# Mutating a minibinder against the ribose operon repressor

The surface this binder covers on the ribose operon repressor of Gammaproteobacteria combines an exposed strand edge with the side of a neighboring helix. The strand offers backbone hydrogen bonds, the helix mixes hydrophobic and charged side chains, and loops flank them both.

Target sequence: MDWGPMHFESDKIQDNSFLGGYLATKHLIESGHKEIGCITGPLNRHQALMRYEGYKKALNEHHIAINPDWIVESDFECDGGAKSLETLISRGALPTSLFVCNDMMAMGAINVAHDKGIHVPNDLSIIGYDDIHIAKFMSPSLTTIHQPSIA

Starting binder: DRFRTELEVRNASERDKRIFVRQAREFAEDMSQNTPSSSLYEYFGPYRVVGADIRSSDGSNEVYIRYDYRRIN

Co-folded model of the target and the binder:
């Protein structure tokens, strides 16, 4: 499938990573957060790029400046998510909320938050993206966006 | 010249469900216009929303969101 802002095929269910990232971020904004960071997947992959583009679009619509200190590119893996949160903490740049672009990375980030005495969600609100169905096994469970299969 | 997208929100509180339902309805209303007011137009090209199915049931922790799109040119 050729890459672009949206990949369209008539009369079929399409993957919409952009809308997923947009809605996740808009939800954090409309929940009252003004400090909204992002742990992205590898941006050379279309789905990761589209989730990140959705994040940026939601912020731009609400006139919230995109702060590079609150953004870390990662790899869709648990250890990558953990390292990404450590990076945000070491910068002295922990926002009140994060869109973490898949649930594996979110699991790693939550583990680091707990080790550092940061409560999720009270100190740091996280919304994930469920591309591998792990969020229901987390404690506490993670609010997440999911792309369902065609029925 | 038609396609569909589906998304789910999972593990949502009742408050979160209400916020997501409102957001999903706002997207449908904006993207049904010839010139949507949001800058999302760039990402959807000539497609507009012509149908939406947004479901949230009491006791469920999920919101289901489906949009049907049609090409306008």
């Amino acid at each position: 499938m050729d890459w672009g802002p949206m990949h369209f095929e008539s009369d079929k269910i399409q993957d919409n990573s952009f809308l997923g990232g947009y809605l996740a971020t808009k939800h954090l904004i409309e929940s009252g957060h003004k400090e909204i960071g992002c742990i992205t997947g590898p941006l050379n992959r279309h789905q990761a790029l589209m989730r990140y583009e959705g994040y940026k679009k939601a912020l731009n619509e609400h006139h919230i400046a995109i702060n590079p200190d609150w953004i870390v590119e990662s790899d869709f893996e648990c250890d990558g998510g953990a390292k990404s949160l450590e990076t945000l903490i070491s910068r002295g740049a922990l926002p009140t909320s994060l869109f973490v672009c898949n649930d594996m990375m979110a699991m790693g980030a939550i583990n680091v938050a707990h080790d550092k005495g940061i409560h999720v969600p009270n100190d740091l609100s996280i919304i994930g993206y469920d591309d591998i169905h792990i969020a229901k096994f987390m404690s506490p469970s993670l609010t997440t966006i999911h792309q369902p299969s065609i029925a | 010249d038609r396609f569909r997208t589906e998304l789910e929100v999972r593990n949502a509180s009742e408050r979160d469900k209400r916020i997501f339902v409102r957001q999903a309805r706002e997207f449908a209303e904006d993207m049904s216009q010839n010139t949507p007011s949001s800058s999302l137009y760039e990402y959807f090209g000539p497609y507009r929303v012509v149908g939406a199915d947004i479901r949230s049931s009491d006791g469920s922790n999920e919101v289901y969101i489906r949009y049907d799109y049609r090409r306008i040119n």

The 73-residue binder began with its first strand along the target's T144 and H146, its helix against the target's L23 to E30, and a loop over the target's F18. All structures and binding effects here were computed, and none was observed in an experiment. Each mutant was made from the running best and compared with it.

## N11I

N11I was predicted to be strongly unfavorable for binding. The binder's N11, in the loop after the first strand, had rested against the target's S141 and L142, with hydrogen bonds to the L142 backbone and, through its own backbone, to T143. The mutant could not be placed on the target with confidence. Isoleucine has no polar side-chain group, so losing the bond to L142 may have loosened this end of the strand.

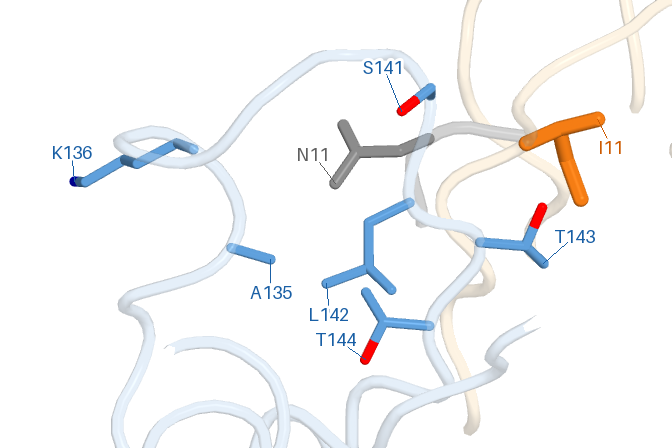
N11I near the target's S141, L142 and T143, with the old side chain in gray, the new one in orange and target residues in blue. Here and below, any dashes link polar atoms that lie close in one sampled model; the text counts only contacts that most of the models share.

## Y43L

Predicted affinity went down with Y43L. The binder's loop tyrosine had touched the target's F18, E53 and K57 and hydrogen-bonded to E53, whereas leucine reached only F18. Elsewhere, the binder's F20 picked up the target's I127, while its R10 and Q23 lost hydrogen bonds to the target's H133 and E30. Tyrosine probably suits this spot because it spans from a hydrophobic patch to a charged rim.

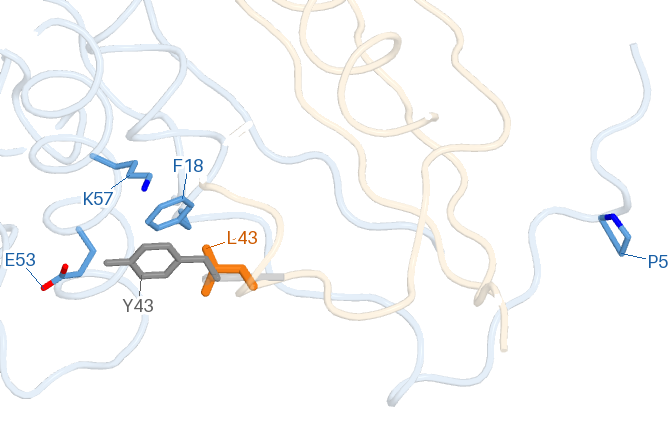
Y43L with the target's F18, E53 and K57.

## F20V

When it came to F20V, modelled binding got much worse. F20 projected from the binder's helix onto the target's L23, H27 and I145, linking the target's helix and strand. With valine, no reliable complex emerged. A small branched side chain likely cannot cover the surface that the flat ring did.

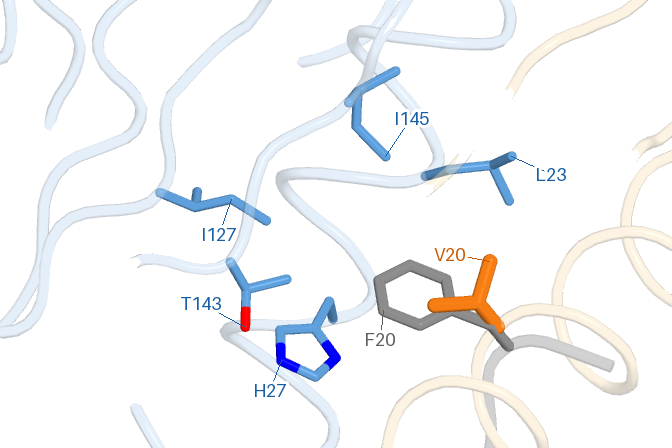
F20V among the target's L23, H27, I127 and I145.

## L7Y

L7Y was unfavorable for predicted binding. In the binder's first strand, L7 had nestled against the target's L19, G20 and Q147. The tyrosine mutant's position on the target was uncertain, so its contacts could not be read. The site may be fitted to leucine's shape, which a long, rigid ring would not reproduce.

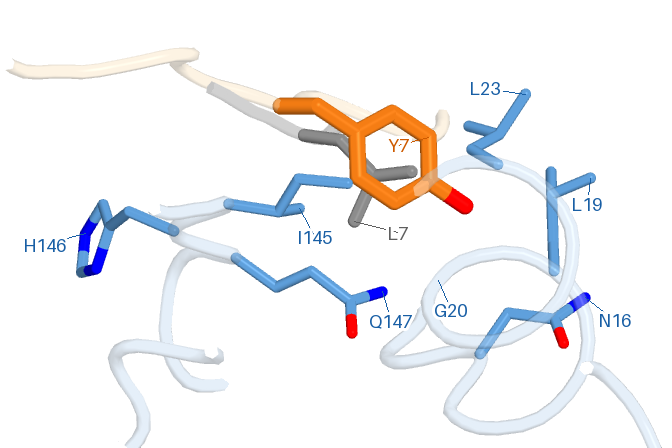
L7Y beside the target's L19, G20 and Q147.

## R4Y

Computed affinity was essentially flat with R4Y, and the mutation was not kept. Near the start of the binder's first strand, arginine and tyrosine both touched the target's I13 and made backbone hydrogen bonds with K12 and Q14. Tyrosine added contact with the target's D11 and K12, but the binder's D68 also came near the like-charged D11. The preserved backbone pairing may matter more here than the side chain.

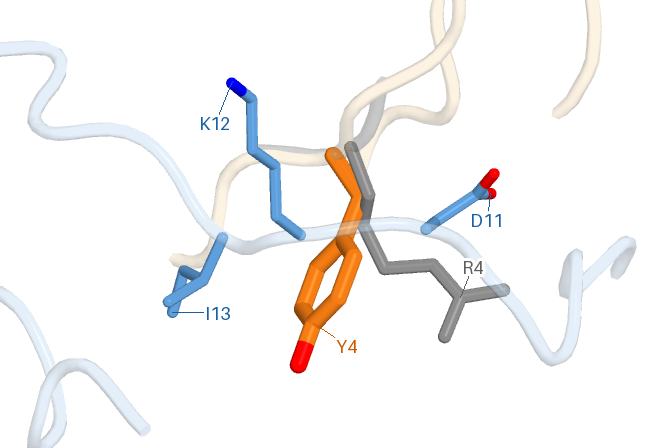
R4Y alongside the target's D11, K12 and I13.

## V9F

With V9F, binding was expected to get much worse. The binder's V9 only grazed the target's T143, T144 and I145, and the mutant yielded no trustworthy arrangement. Those light contacts explain little, but V9 sits between the binder's E8 and R10, which both paired with the target's backbone. Valine's compact, strand-favoring shape may help that pairing.

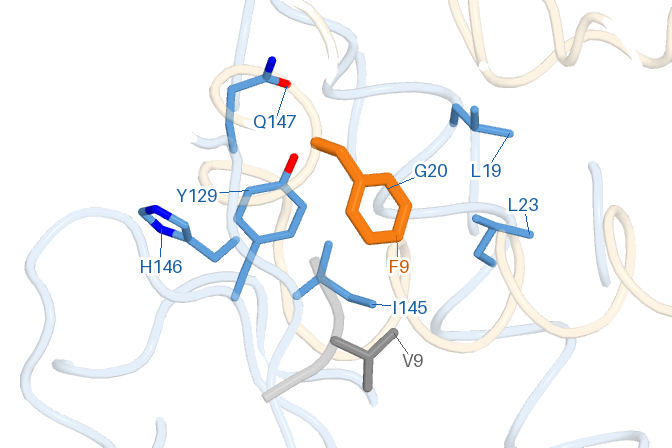
V9F laid onto the earlier design's pose, near the target's L23, Y129 and I145.

## F44V

F44V came out as highly unfavorable in the prediction. The binder's loop residue F44 had leaned on the target's F18, and the valine mutant had no dependable placement. Aromatic rings pack well against each other, and valine was probably too short to maintain that contact.

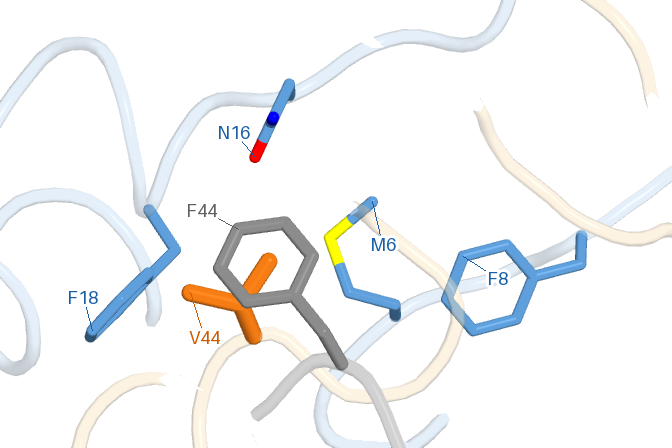
F44V laid onto the earlier design's pose, with the target's M6, F8, N16 and F18.

## S38D

Predicted affinity held about level with S38D, which was not carried forward. The binder's loop serine had just brushed the target's E61, and aspartate made no lasting contact. The binder's L40 also slipped off the target's F18. Position 38 seems peripheral enough to accommodate a negative charge.

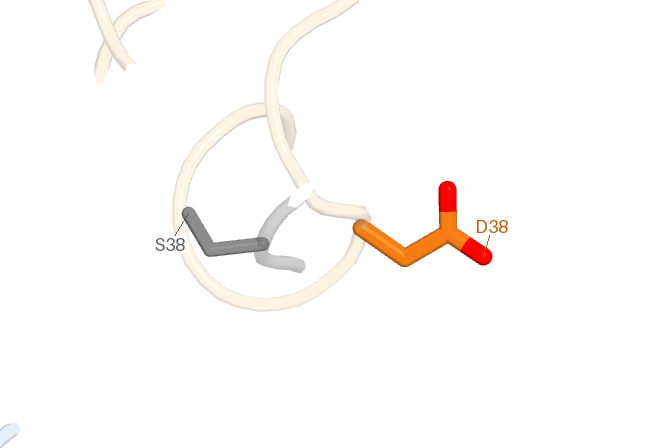
S38D, with the old binder laid onto the new pose and no target residue close enough to draw.

## F20L

As for F20L, modelled binding became far weaker. The binder's ring over the target's L23, H27 and I145 was replaced by a side chain larger than valine, yet the complex was again unreliable. Together, these mutants suggest that hydrophobicity alone is insufficient here and that phenylalanine's size or flatness matters.

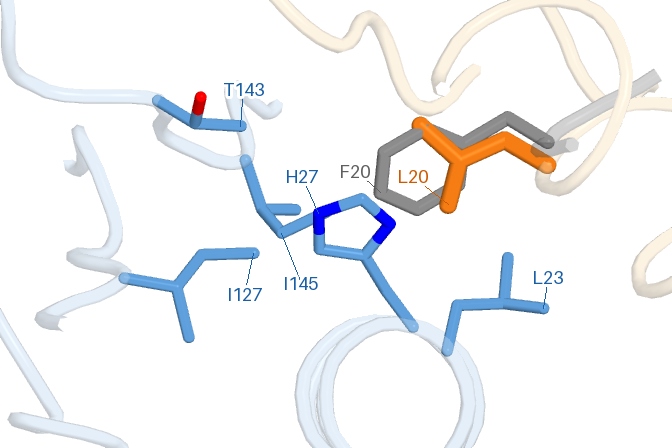
F20L among the target's L23, H27, I127 and I145.

## E42Y

E42Y was computed to be very unfavorable for binding. The binder's E42, in the loop with Y43 and F44, had only a glancing contact with the target's K57, and the mutant could not be confidently positioned. The contacts do not explain so large an effect, though a lost charge attraction or a disturbed loop could contribute.

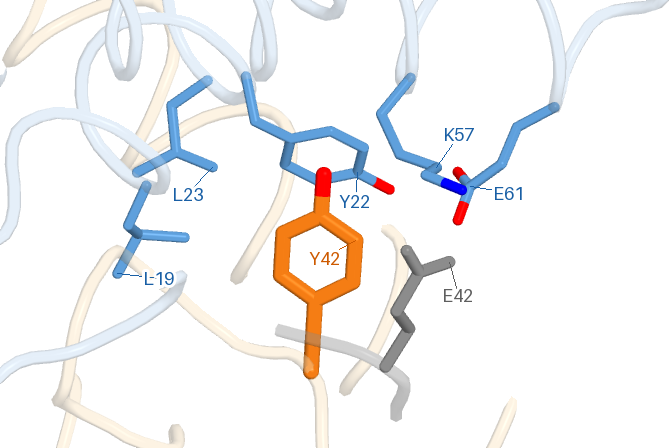
E42Y laid onto the earlier design's pose, near the target's Y22, K57 and E61.

## E26G

Expected affinity dropped sharply with E26G. The binder's helical E26 had formed a salt bridge with the target's K26, despite lying near the target's similarly charged E30. The glycine mutant gave no convincing complex. Glycine both removes the bridge and tends to destabilize helices, and this mutant could not separate those explanations.

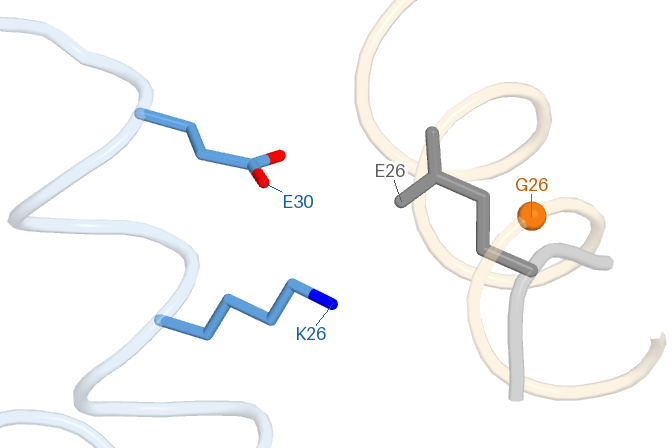
E26G opposite the target's K26 and E30.

## Q23I

With Q23I, predicted binding got much better, and this mutant became the running best. On the binder's helix, Q23 had lain against the target's K26, H27 and E30, hydrogen-bonding to E30 and the K26 backbone. Isoleucine gave up those bonds but kept the packing and also reached the target's L23.

Nearby, the binder's I19 gained the target's E30 and S31, and its F20 gained I127, although its R10 lost the hydrogen bond to the target's H133. The likely lesson is that this polar-looking patch is better treated as hydrophobic. Lysine and glutamate have nonpolar stems, and covering them may be worth more than hydrogen bonds that compete with water.

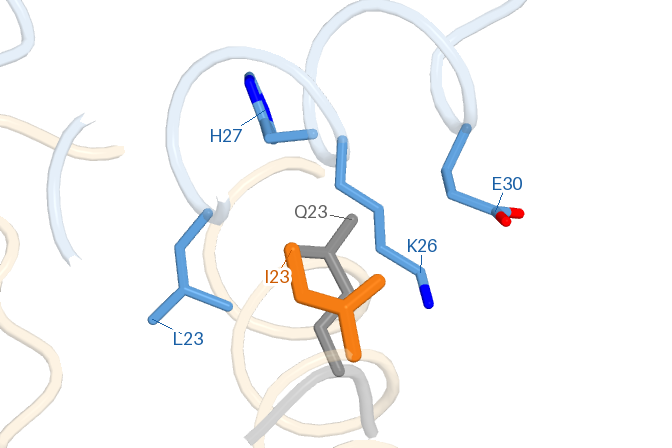
Q23I against the target's L23, K26, H27 and E30.

## E6T

E6T was favorable for predicted binding and joined Q23I in the running best. Both residues at this position in the binder's first strand touched the target's P148 and made a backbone hydrogen bond to N16. The differences lay elsewhere: the binder's F44 and Y69 gained the target's I13, and its Y47 gained S10. The local contacts do not account for the gain, but threonine favors strands and may have steadied the sheet.

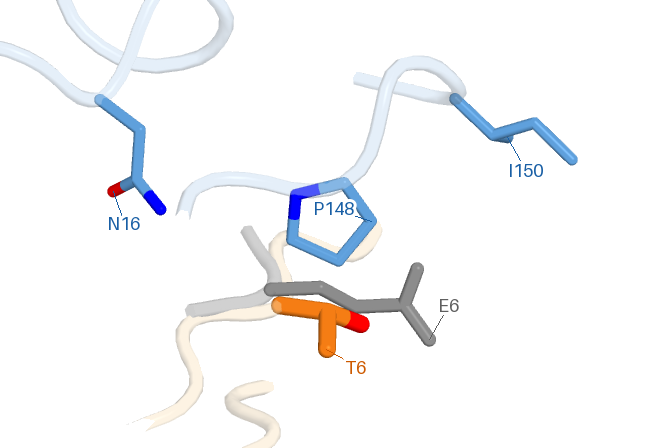
E6T with the target's N16, P148 and I150.

## L7I

Modelled affinity fell with L7I. In the running best, the binder's L7 touched the target's N16, L19 and Q147, and isoleucine kept N16 and L19 but missed Q147. The binder's T5 gained the target's Q14, while its Y69 lost I13. Isoleucine is as large as leucine but branches nearer the backbone, so this result, like L7Y, points to a shape-selective site.

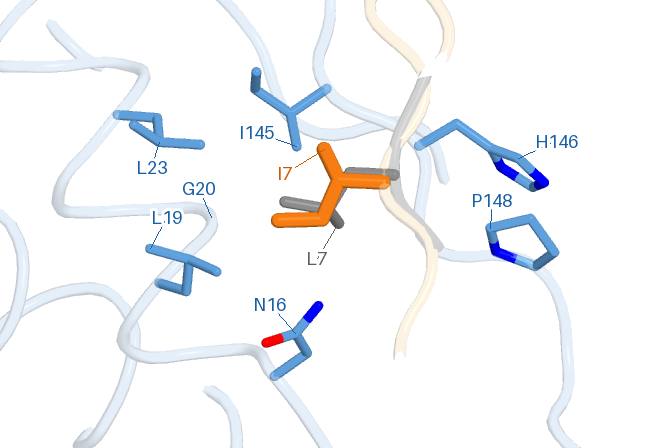
L7I near the target's N16, L19 and G20.

## V9N

In the case of V9N, binding was predicted to get far worse. Valine's contact with the target's T143 to I145 was again slight, and again its replacement left the binder's placement uncertain. Asparagine is polar and a poor strand former. With the bulky phenylalanine also disfavored, this position appears to need something both compact and hydrophobic.

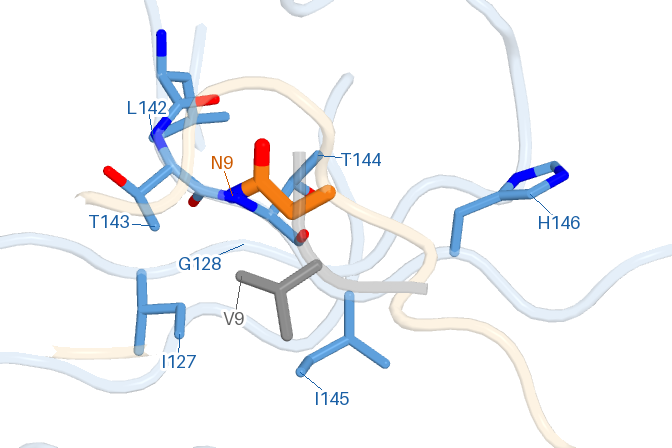
V9N laid onto the earlier design's pose, beside the target's T143, T144 and I145.

## D16I

D16I had no clear effect on computed binding and was not retained. Early in the binder's helix, D16 had hydrogen-bonded to the target's H27, whereas isoleucine only skimmed H27 and T143. Other contacts reshuffled: for example, the binder's F27 gained the target's Y22 and its I19 lost E30. The hydrogen bond seems dispensable, or its loss was offset.

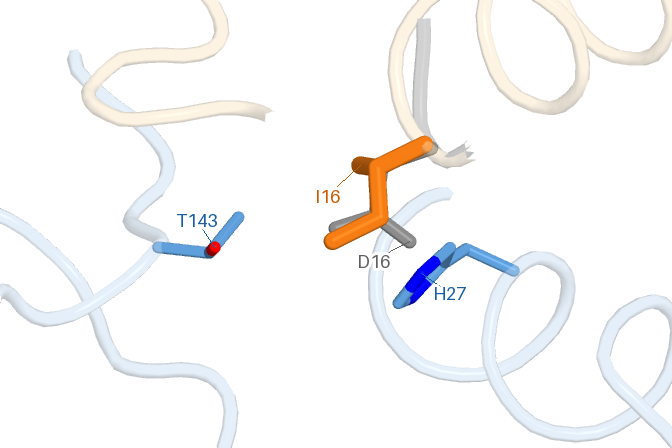
D16I next to the target's H27 and T143.

## R10H

Predicted affinity declined with R10H. At the end of the binder's first strand, R10 had formed a salt bridge with the target's D130 and hydrogen bonds to H133 and H146. Histidine retained only the packing on H146 and the backbone pairing with T144. The binder's N11 also lost the target's K136, and its F3 and F44 lost I13. Shorter and mostly uncharged, histidine probably cannot serve this polar cluster as arginine does.

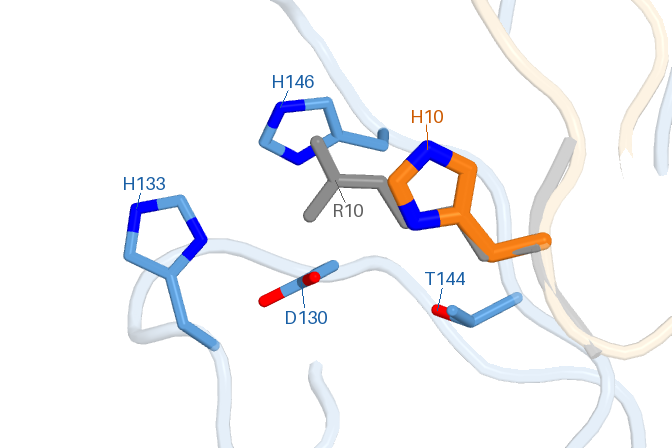
R10H with the target's D130, H133, T144 and H146.

## The resulting design

The best design overall carried E6T/Q23I. It was predicted to bind far better than the starting binder, with a confidently modelled interface.

Final binder: DRFRTTLEVRNASERDKRIFVRIAREFAEDMSQNTPSSSLYEYFGPYRVVGADIRSSDGSNEVYIRYDYRRIN

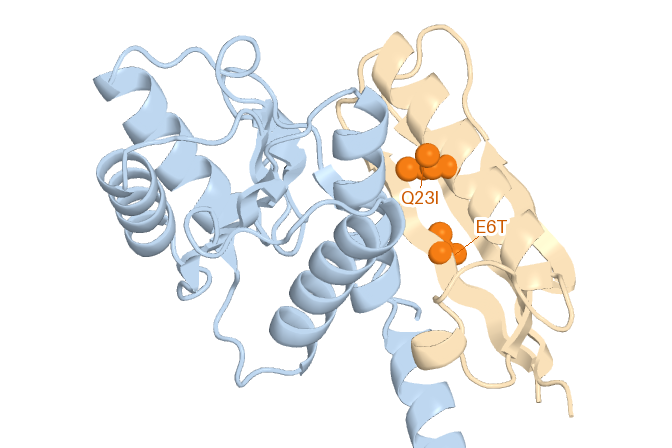
The whole final complex, with the target in pale blue, the binder in pale orange and side chains that differ from the start as orange spheres.

## What this target wants from a binder

The predictions favor a strand paired with the target's T144 and H146. Along it, they prefer threonine to glutamate at binder position 6, leucine at 7 against the target's L19 and Q147, and a compact valine at 9. Arginine at 10 reaches the target's D130, and asparagine at 11 bonds to the target's L142 backbone.

On the binder's helix, they favor phenylalanine at 20 and isoleucine at 23 over the target's L23 and H27, with glutamate at 26 facing the target's K26. In the binder's loop, they favor tyrosine at 43 and phenylalanine at 44 over the target's F18, and glutamate over tyrosine at 42.

Binder positions 4, 16 and 38 tolerated the substitutions tried. The predictions argue against trading the interface rings at 20, 43 and 44 for smaller aliphatic side chains, reshaping 7 or 9, removing the polar anchors at 10 and 11, or putting glycine at 26. They also caution against assuming that a lightly touching residue is free to change.